# Editing a helical minibinder against a DUF4145 protein

A phenylalanine sits on one helix of the DUF4145 domain-containing protein from *Marinobacter vinifirmus*, offering an aromatic ring between acidic residues. Here, an 84-residue minibinder is edited against that surface, with each round building on the best design so far, the current lead. All structures and binding outcomes are computer predictions, not measurements.

Target sequence: MERYEAFMKHLPVGSRDKTLIALKGHLLLETALREYIYRRVSLPERLEKKQMSFASLIDFASCLEFNARIDWIWKALRKANQIRNQLAHQLEPAKLEETEDALVEYVEANDGEFSVAAGDDLMYEKLALIFFQLFDVLISAPTTDENIQQDGMKKYKGLSFDQLLGSASNGASLGPLEAIDKVLGKKPGYTPPPRSKKRRRQW

Starting binder: SEDEENYNELMAFGKYVEKNRDEITIEQYKEYIEFASKTLAKVEAKYSKSTDPDERTLLLETIFLIKFIKRMLKVLLAKKEAAQ

Structure prediction before any mutation:
């Protein structure tokens, strides 16, 4: 439940802004990808402060363990990274819609459980579902030591998921989630009031 | 609203499962997975018909929660079956 709550705390579904969802969703995926790696390496503390691009993290993670059921995820993560790169570096990305549609199609073809809610939804809704699905696959992926999968990071229990989220974003091209909030926080509706999360937590 | 109450009940259910994972039987895990699957189908149907943006946001967040709980149940069931 900790990882779900951290994901929902930072993914701004209520903003209805696909750019903000993609940028914050990408940082959440980077955090999950780092956790995936840390659970599968002997000395994860040697990687915690190392600056690696998202593309390099994908390549490294894909070499750690083969799992035919989730092997499709590496290409899906590369497509998600393409979307973030286009939004981060181009004012009017010409290929954005093509990349978005390619990601949706790819995930639908490879994840038997994805297609259920995507319908004729707006792209921000489809992207939110995809980022959640990729996140869920990364955090649920079995390891050689199956006993640590659900309880989280027994091998490196020095950090919570929120702490990993802050640590992972230190080397990101966009910087921390805080910096993204500053840049995009001036747009109407970009950050929904925390009211929906506070209301649910304050019951 | 009814949707907010349903979300909060699902959150409480997920926390209950996590807290009591060792006491929950294999048969109960299977029942909980079926419950989660039926609930997901109902919420997805309502979501696909909804046109109110605030309602759609809450239903989408509820879909994420149910998907997360369903996966957690499947992982815990597999662990309990392996320990048999």
């Amino acid at each position: 439940m900790e990882r779900y709550e951290a994901f929902m705390k930072h993914l701004p579904v209520g903003s209805r802004d696909k750019t903000l969802i993609a940028l914050k969703g990408h940082l959440l995926l980077e955090t999950a990808l780092r956790e995936y790696i840390y659970r599968r390496v002997s000395l994860p503390e040697r990687l915690e402060k190392k600056q690696m691009s998202f593309a390099s993290l994908i390549d490294f993670a894909s070499c750690l363990e083969f799992n035919a059921r989730i092997d499709w995820i590496w290409k899906a993560l590369r497509k998600a990274n393409q979307i973030r790169n286009q939004l981060a570096h181009q004012l009017e990305p010409a290929k954005l819609e093509e990349t978005e549609d390619a990601l949706v199609e790819y995930v639908e073809a490879n994840d038997g459980e994805f297609s259920v809610a995507a319908g004729d939804d707006l792209m921000y809704e489809k992207l939110a579902l995809i980022f959640f699905q990729l996140f869920d696959v990364l955090i649920s992926a079995p390891t050689t030591d199956e006993n640590i999968q659900q309880d989280g990071m027994k091998k490196y229990k020095g950090l919570s998921f929120d702490q990993l989220l802050g640590s992972a974003s230190n080397g990101a091209s966009l910087g921390p989630l805080e910096a993204i909030d500053k840049v995009l926080g001036k747009k109407p509706g970009y950050t929904p009031p925390p009211r929906s999360k506070k209301r649910r937590r304050q019951w | 609203s009814e949707d907010e109450e349903n979300y909060n009940e699902l959150m409480a259910f997920g926390k209950y499962v996590e807290k009591n994972r060792d006491e929950i039987t294999i048969e109960q895990y299977k029942e909980y997975i079926e419950f989660a699957s039926k609930t997901l189908a109902k919420v997805e149907a309502k979501y696909s018909k909804s046109t109110d943006p605030d309602e759609r946001t809450l239903l989408l967040e509820t879909i994420f929660l149910i998907k997360f709980i369903k996966r957690m149940l499947k992982v815990l069931l597999a662990k309990k079956e392996a320990a048999q």

That ring is the target's Phe132. The binder's third helix lies across it, reaching from the target's Arg16 to its Glu113. The first helix meets the target's N-terminal region, and the second reaches its Glu125.

## Round 1: E44R/F64I

What does E44R/F64I do to the starting design? Predicted affinity increases, and this becomes the current lead.

On the binder's third helix, Phe64 touches the target's Phe7, Met8, Ala128, Leu129 and Phe132. The smaller Ile64 keeps only Met8 and Phe132, while the binder resettles and brings its Leu60 against target Val13. On the second helix, Arg44 grazes target Ser115, where Glu44 has no steady partner. Isoleucine may allow better seating, though either edit could contribute.

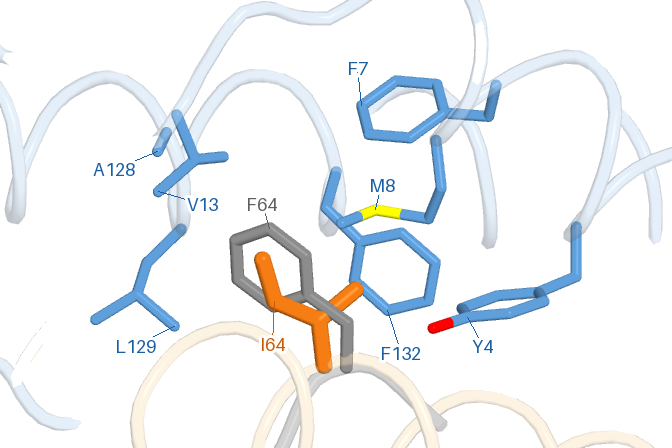
F64I near target Phe7, Met8 and Phe132, with the old side chain gray, the new one orange and target residues blue. Here and below, any dashes link polar atoms that lie close in one sampled model; the text goes by what most predictions agree on, which may be fewer bonds.

## Round 2: N6F/Y47K

How does N6F/Y47K fare? The calculation favors it, and both edits carry forward.

On the binder's second helix, Tyr47 hydrogen-bonds to target Glu125, whereas Lys47 forms salt bridges with both Asp121 and Glu125. Binder position 6, on the first helix, makes no lasting contact either way. Matching a positive charge to an acidic patch is the likelier explanation, although the edits are not tested separately.

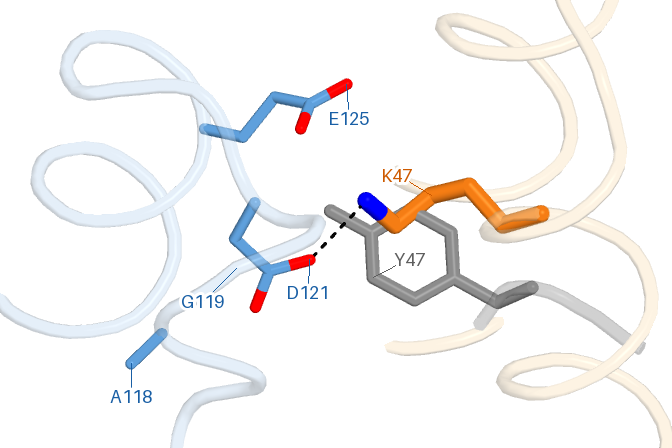
Y47K beside target Asp121 and Glu125.

## Round 3: L60I/E61P

What happens with L60I/E61P, in the third helix? Predicted affinity decreases, so the current lead stays.

Binder Ile60 retains leucine's target partners, Val13, Glu125 and Leu129. Binder Pro61 keeps glutamate's contact with target Met8, loses Val13 and gains a backbone hydrogen bond to Tyr4. Proline lacks the amide hydrogen a helix needs, and isoleucine suits helices less than leucine does, so backbone strain is plausible.

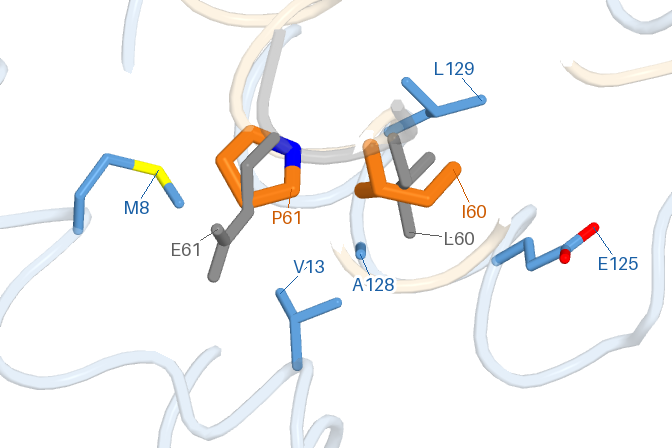
L60I/E61P with target Met8, Val13, Glu125 and Leu129.

## Round 4: F68I/R71I

Does F68I/R71I make a difference? Predicted affinity is essentially unchanged, and the pair is not kept.

Farther along the binder's third helix, Ile68 preserves phenylalanine's contacts with target Met1, Tyr4 and Phe132, adding Met8 and Trp203. Binder Ile71 gives up arginine's salt bridge to target Asp136 but reaches Tyr4 and Phe132. New nonpolar contact may offset the lost charge pairing.

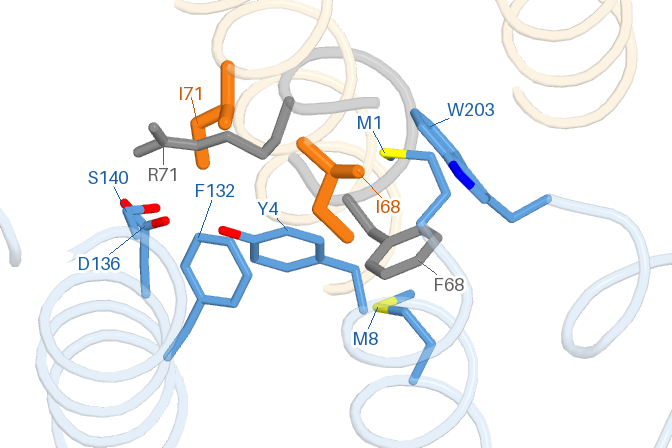
F68I/R71I among target Tyr4, Phe132, Asp136 and Trp203.

## Round 5: R44E/K74Q

What if R44E/K74Q replaces two positive side chains? The calculation shows no real preference, leaving the current lead in place.

Binder Arg44 brushes the target loop around Ser115, and Glu44 lets it go. On the third helix, Lys74's salt bridge to target Glu113 becomes a glancing glutamine contact. Neither interaction appears essential.

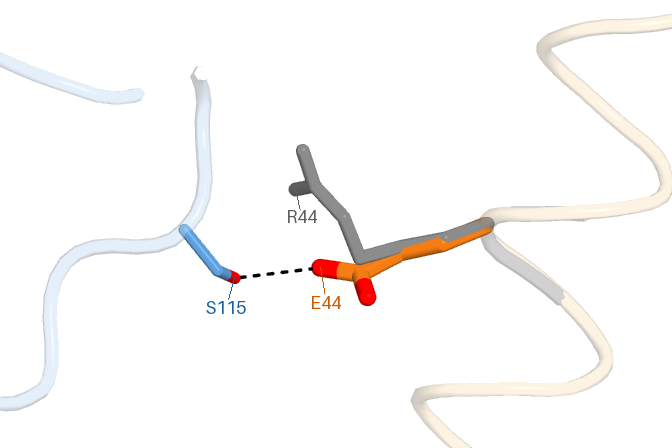
R44E near target Ser115, with the old binder overlaid on the new pose.

## Round 6: D54N/K70A

Where does D54N/K70A leave predicted affinity? About where it was, so neither edit is adopted.

Early in the binder's third helix, Asn54 replaces aspartate's salt bridge to target Arg16 with a hydrogen bond. Binder Ala70 loses lysine's salt bridge to target Glu113. A neutral polar partner seems adequate for Arg16, and losing a link to Glu113 again looks tolerable.

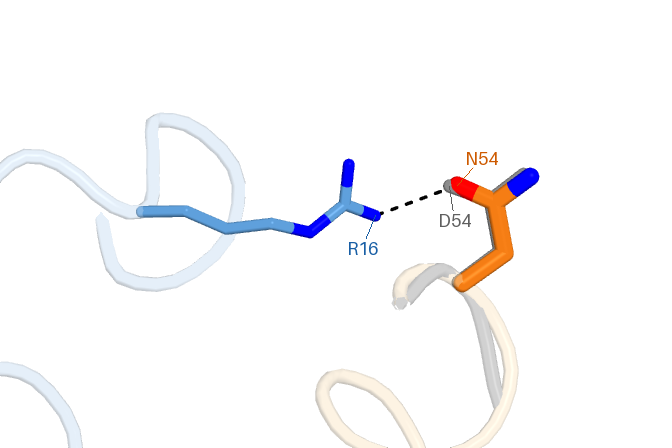
D54N beside target Arg16, with the old binder superimposed on the new pose.

## Round 7: P53D/L60R

How does the third helix take P53D/L60R? Predicted affinity decreases sharply, and the pair is dropped.

Binder Asp53 holds target Arg16 much as proline does, backbone hydrogen bond included. Binder Arg60 gains a salt bridge to target Asp121 but abandons leucine's contacts with Val13 and Leu129. The new charge pair probably cannot repay that lost hydrophobic packing, though Asp53 may share the cost.

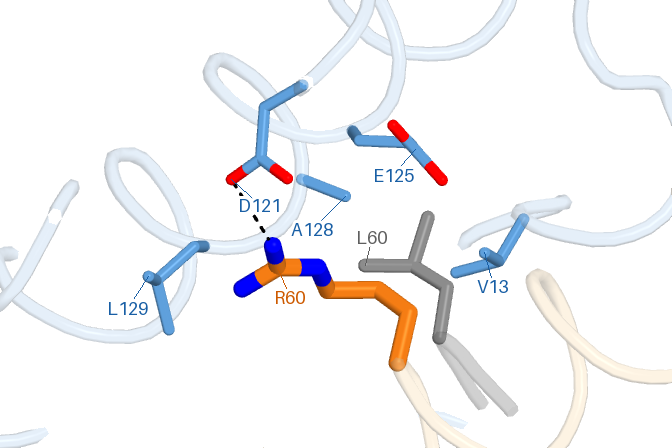
L60R among target Val13, Asp121, Glu125 and Leu129.

## Round 8: K15Q/K67F

What comes of K15Q/K67F? The calculation rates it level with the current lead, which stands.

On the binder's first helix, Gln15 loses lysine's salt bridge to target Glu5 and only skims Met1. On the third, Phe67 trades lysine's hydrogen bond to target Gln133 for contact with Phe114, Leu129 and Phe132. These changes may cancel, or each may matter little.

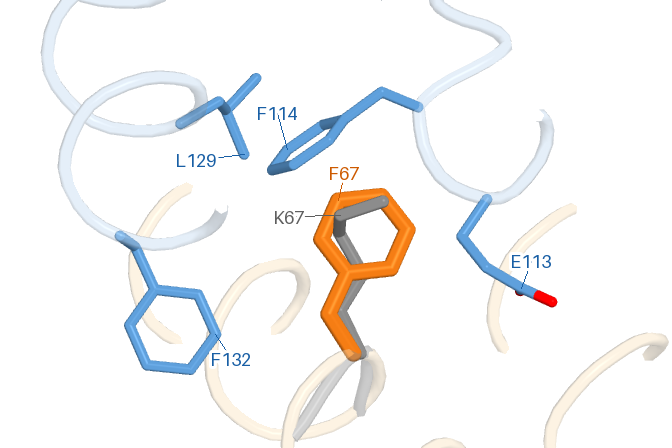
K67F near target Phe114, Leu129 and Phe132, with the old binder overlaid on the new pose.

## Round 9: E18L/E61D

And E18L/E61D? It is disfavored by the calculation and set aside.

Binder Glu18, on the first helix, hydrogen-bonds to the backbone of target Met1, which a leucine side chain cannot do. Binder Asp61, a carbon shorter than glutamate, keeps target Met8 but no longer reaches Val13. Either edit could be responsible, and aspartate's poorer fit in helices may contribute.

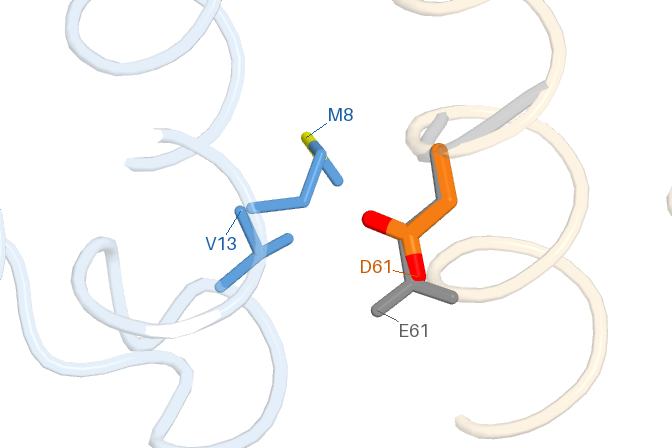
E61D with target Met8 and Val13, the old binder placed on the new pose.

## Round 10: E61I/L65Y

Which way does E61I/L65Y move predicted affinity? It decreases, and the current lead remains.

Binder Ile61 keeps target Val13 but loses Met8. One helical turn along, Leu65 rests against target Tyr4, while the bulkier Tyr65 finds no stable partner. The binder's Tyr7 and Met11 also lose hold of Tyr4, suggesting a poorer overall fit around the target's N-terminal helix.

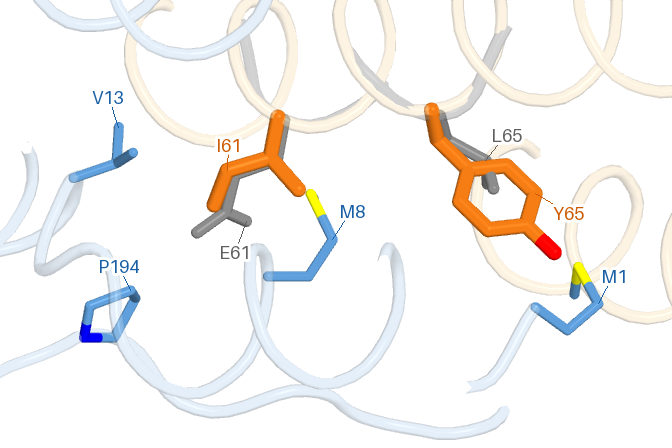
E61I/L65Y near target Met1, Met8 and Val13, with the old binder aligned to the new pose.

## Round 11: Y7K/P53L

What is the effect of Y7K/P53L? Predicted affinity holds roughly steady, and the edits are left behind.

On the binder's first helix, Lys7 loses tyrosine's hydrogen bond to target Tyr4. Binder Leu53 preserves proline's contacts with target Arg16, plausibly because the hydrogen bond uses the backbone. Binder Glu61 also slips off target Val13, so that loss alone is unlikely to explain rounds 3 and 9.

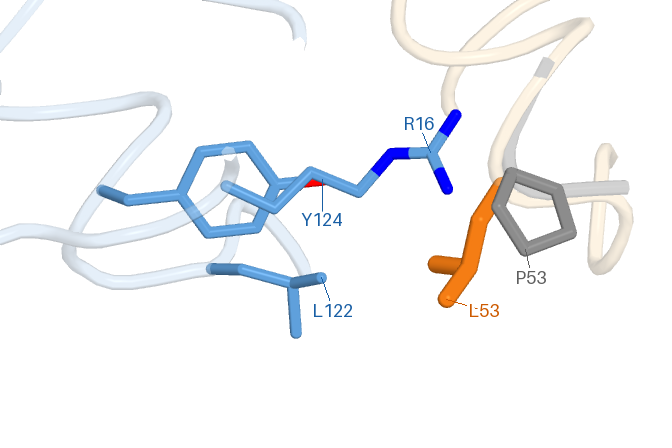
P53L near target Arg16, Leu122 and Tyr124, with the old binder overlaid on the new pose.

## Round 12: K15R/K47E

How does K15R/K47E compare? The calculation strongly disfavors it, and it is discarded.

Binder Arg15 stays against target Met1 but loses the Glu5 salt bridge. Binder Glu47 forfeits lysine's bridges to target Asp121 and Glu125, pairing with Arg16 instead. In the altered pose, target Arg16 leaves binder Pro53 and lies near the like-charged binder Arg56. Since round 8 loses the Glu5 bridge without net cost, the charge reversal is the likelier cause.

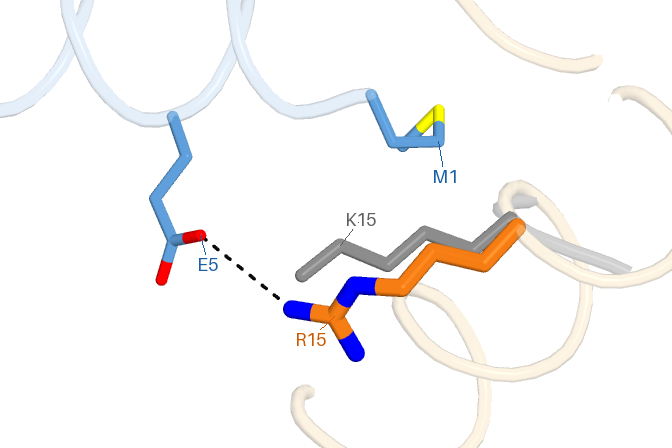
K15R beside target Met1 and Glu5, with the old binder superimposed on the new pose.

## Round 13: R44E/I64F

What if R44E/I64F restores two starting residues? Predicted affinity decreases, so the binder keeps Arg44 and Ile64.

Binder Glu44 again leaves the target's Ser115 loop, while Phe64 adds target Ala128 and Leu129 to isoleucine's Met8 and Phe132. R44E is tolerated in round 5, albeit with another edit, which points toward the phenylalanine. Touching more residues need not mean fitting better.

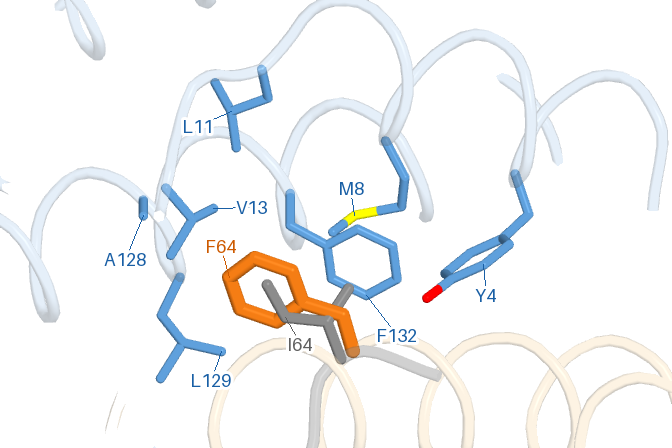
I64F among target Met8, Ala128, Leu129 and Phe132.

## Round 14: S48A/R56Y

What does the calculation make of S48A/R56Y? The pair is disfavored and goes no further.

On the binder's second helix, Ala48 loses serine's contact with target Asp120. On the third, Arg56 bonds to that residue's backbone and forms a salt bridge with target Glu125, whereas Tyr56 engages only Glu125, without a charge. Binder Asp54 also loses its bridge to target Arg16. A looser hold on the acidic patch is a reasonable reading.

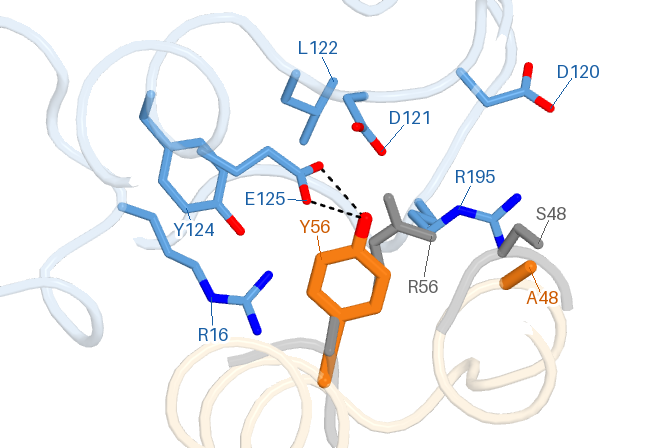
S48A/R56Y near target Arg16, Asp120, Asp121 and Glu125.

## Round 15: P53W/L60Y

How do the aromatic rings of P53W/L60Y fare? Predicted affinity decreases, and the current lead is retained.

Binder Trp53 lies against target Arg16 and Leu122 but loses the backbone hydrogen bond to Arg16. Binder Tyr60 keeps target Leu129 and gains hydrogen bonds to Asp121 and the Glu125 backbone, yet leaves Val13. Binder Thr57's hydrogen bond to target Arg16 also disappears. The added bulk may unseat this end of the helix.

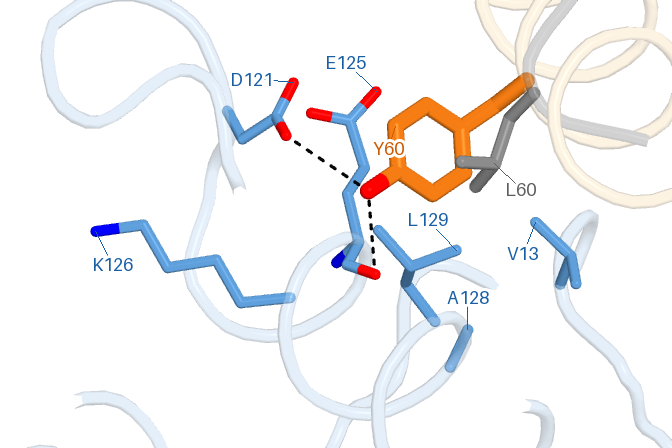
L60Y among target Val13, Asp121, Glu125 and Leu129.

## The resulting design: N6F/E44R/Y47K/F64I

The best design overall comes from round 2. Its predicted affinity is far higher than that of the start, and its interface is modelled with confidence.

Final binder: SEDEEFYNELMAFGKYVEKNRDEITIEQYKEYIEFASKTLAKVRAKKSKSTDPDERTLLLETIILIKFIKRMLKVLLAKKEAAQ

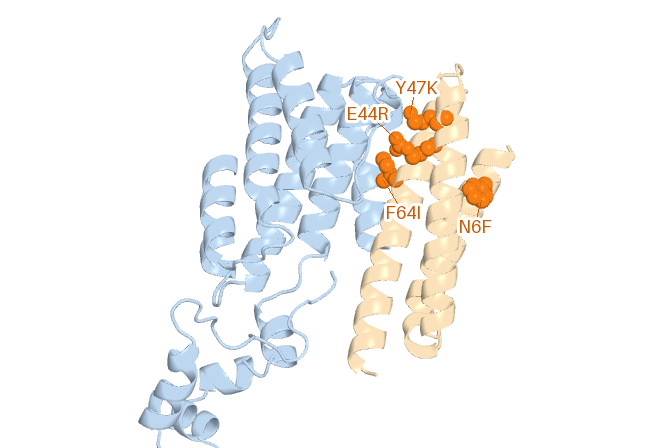
The final complex, with the target pale blue, the binder pale orange and side chains that differ from the start as orange spheres.

## What this target wants

Because the edits come in pairs, preferences at single positions are inferences. The predictions favor a third helix with moderately sized aliphatic side chains: Leu60 against target Val13 and Leu129, Ile64 against Met8 and Phe132, and Leu65 against Tyr4. Binder position 68 appears to accept phenylalanine or isoleucine. Binder Glu61 is worth keeping, since every pair replacing it is disfavored, though its contacts do not fully explain why.

Beside that core, the predictions favor positive charge, with binder Lys47 and Arg56 facing target Asp120, Asp121 and Glu125. They also favor keeping the start of the third helix hydrogen-bonded to target Arg16. Individual salt bridges to target Glu5, Glu113 and Asp136 look more negotiable.

The changes to avoid, by these calculations, are an acid at binder position 47, loss of the charge at 56, large polar side chains at 60 or 65, and proline within the body of the third helix.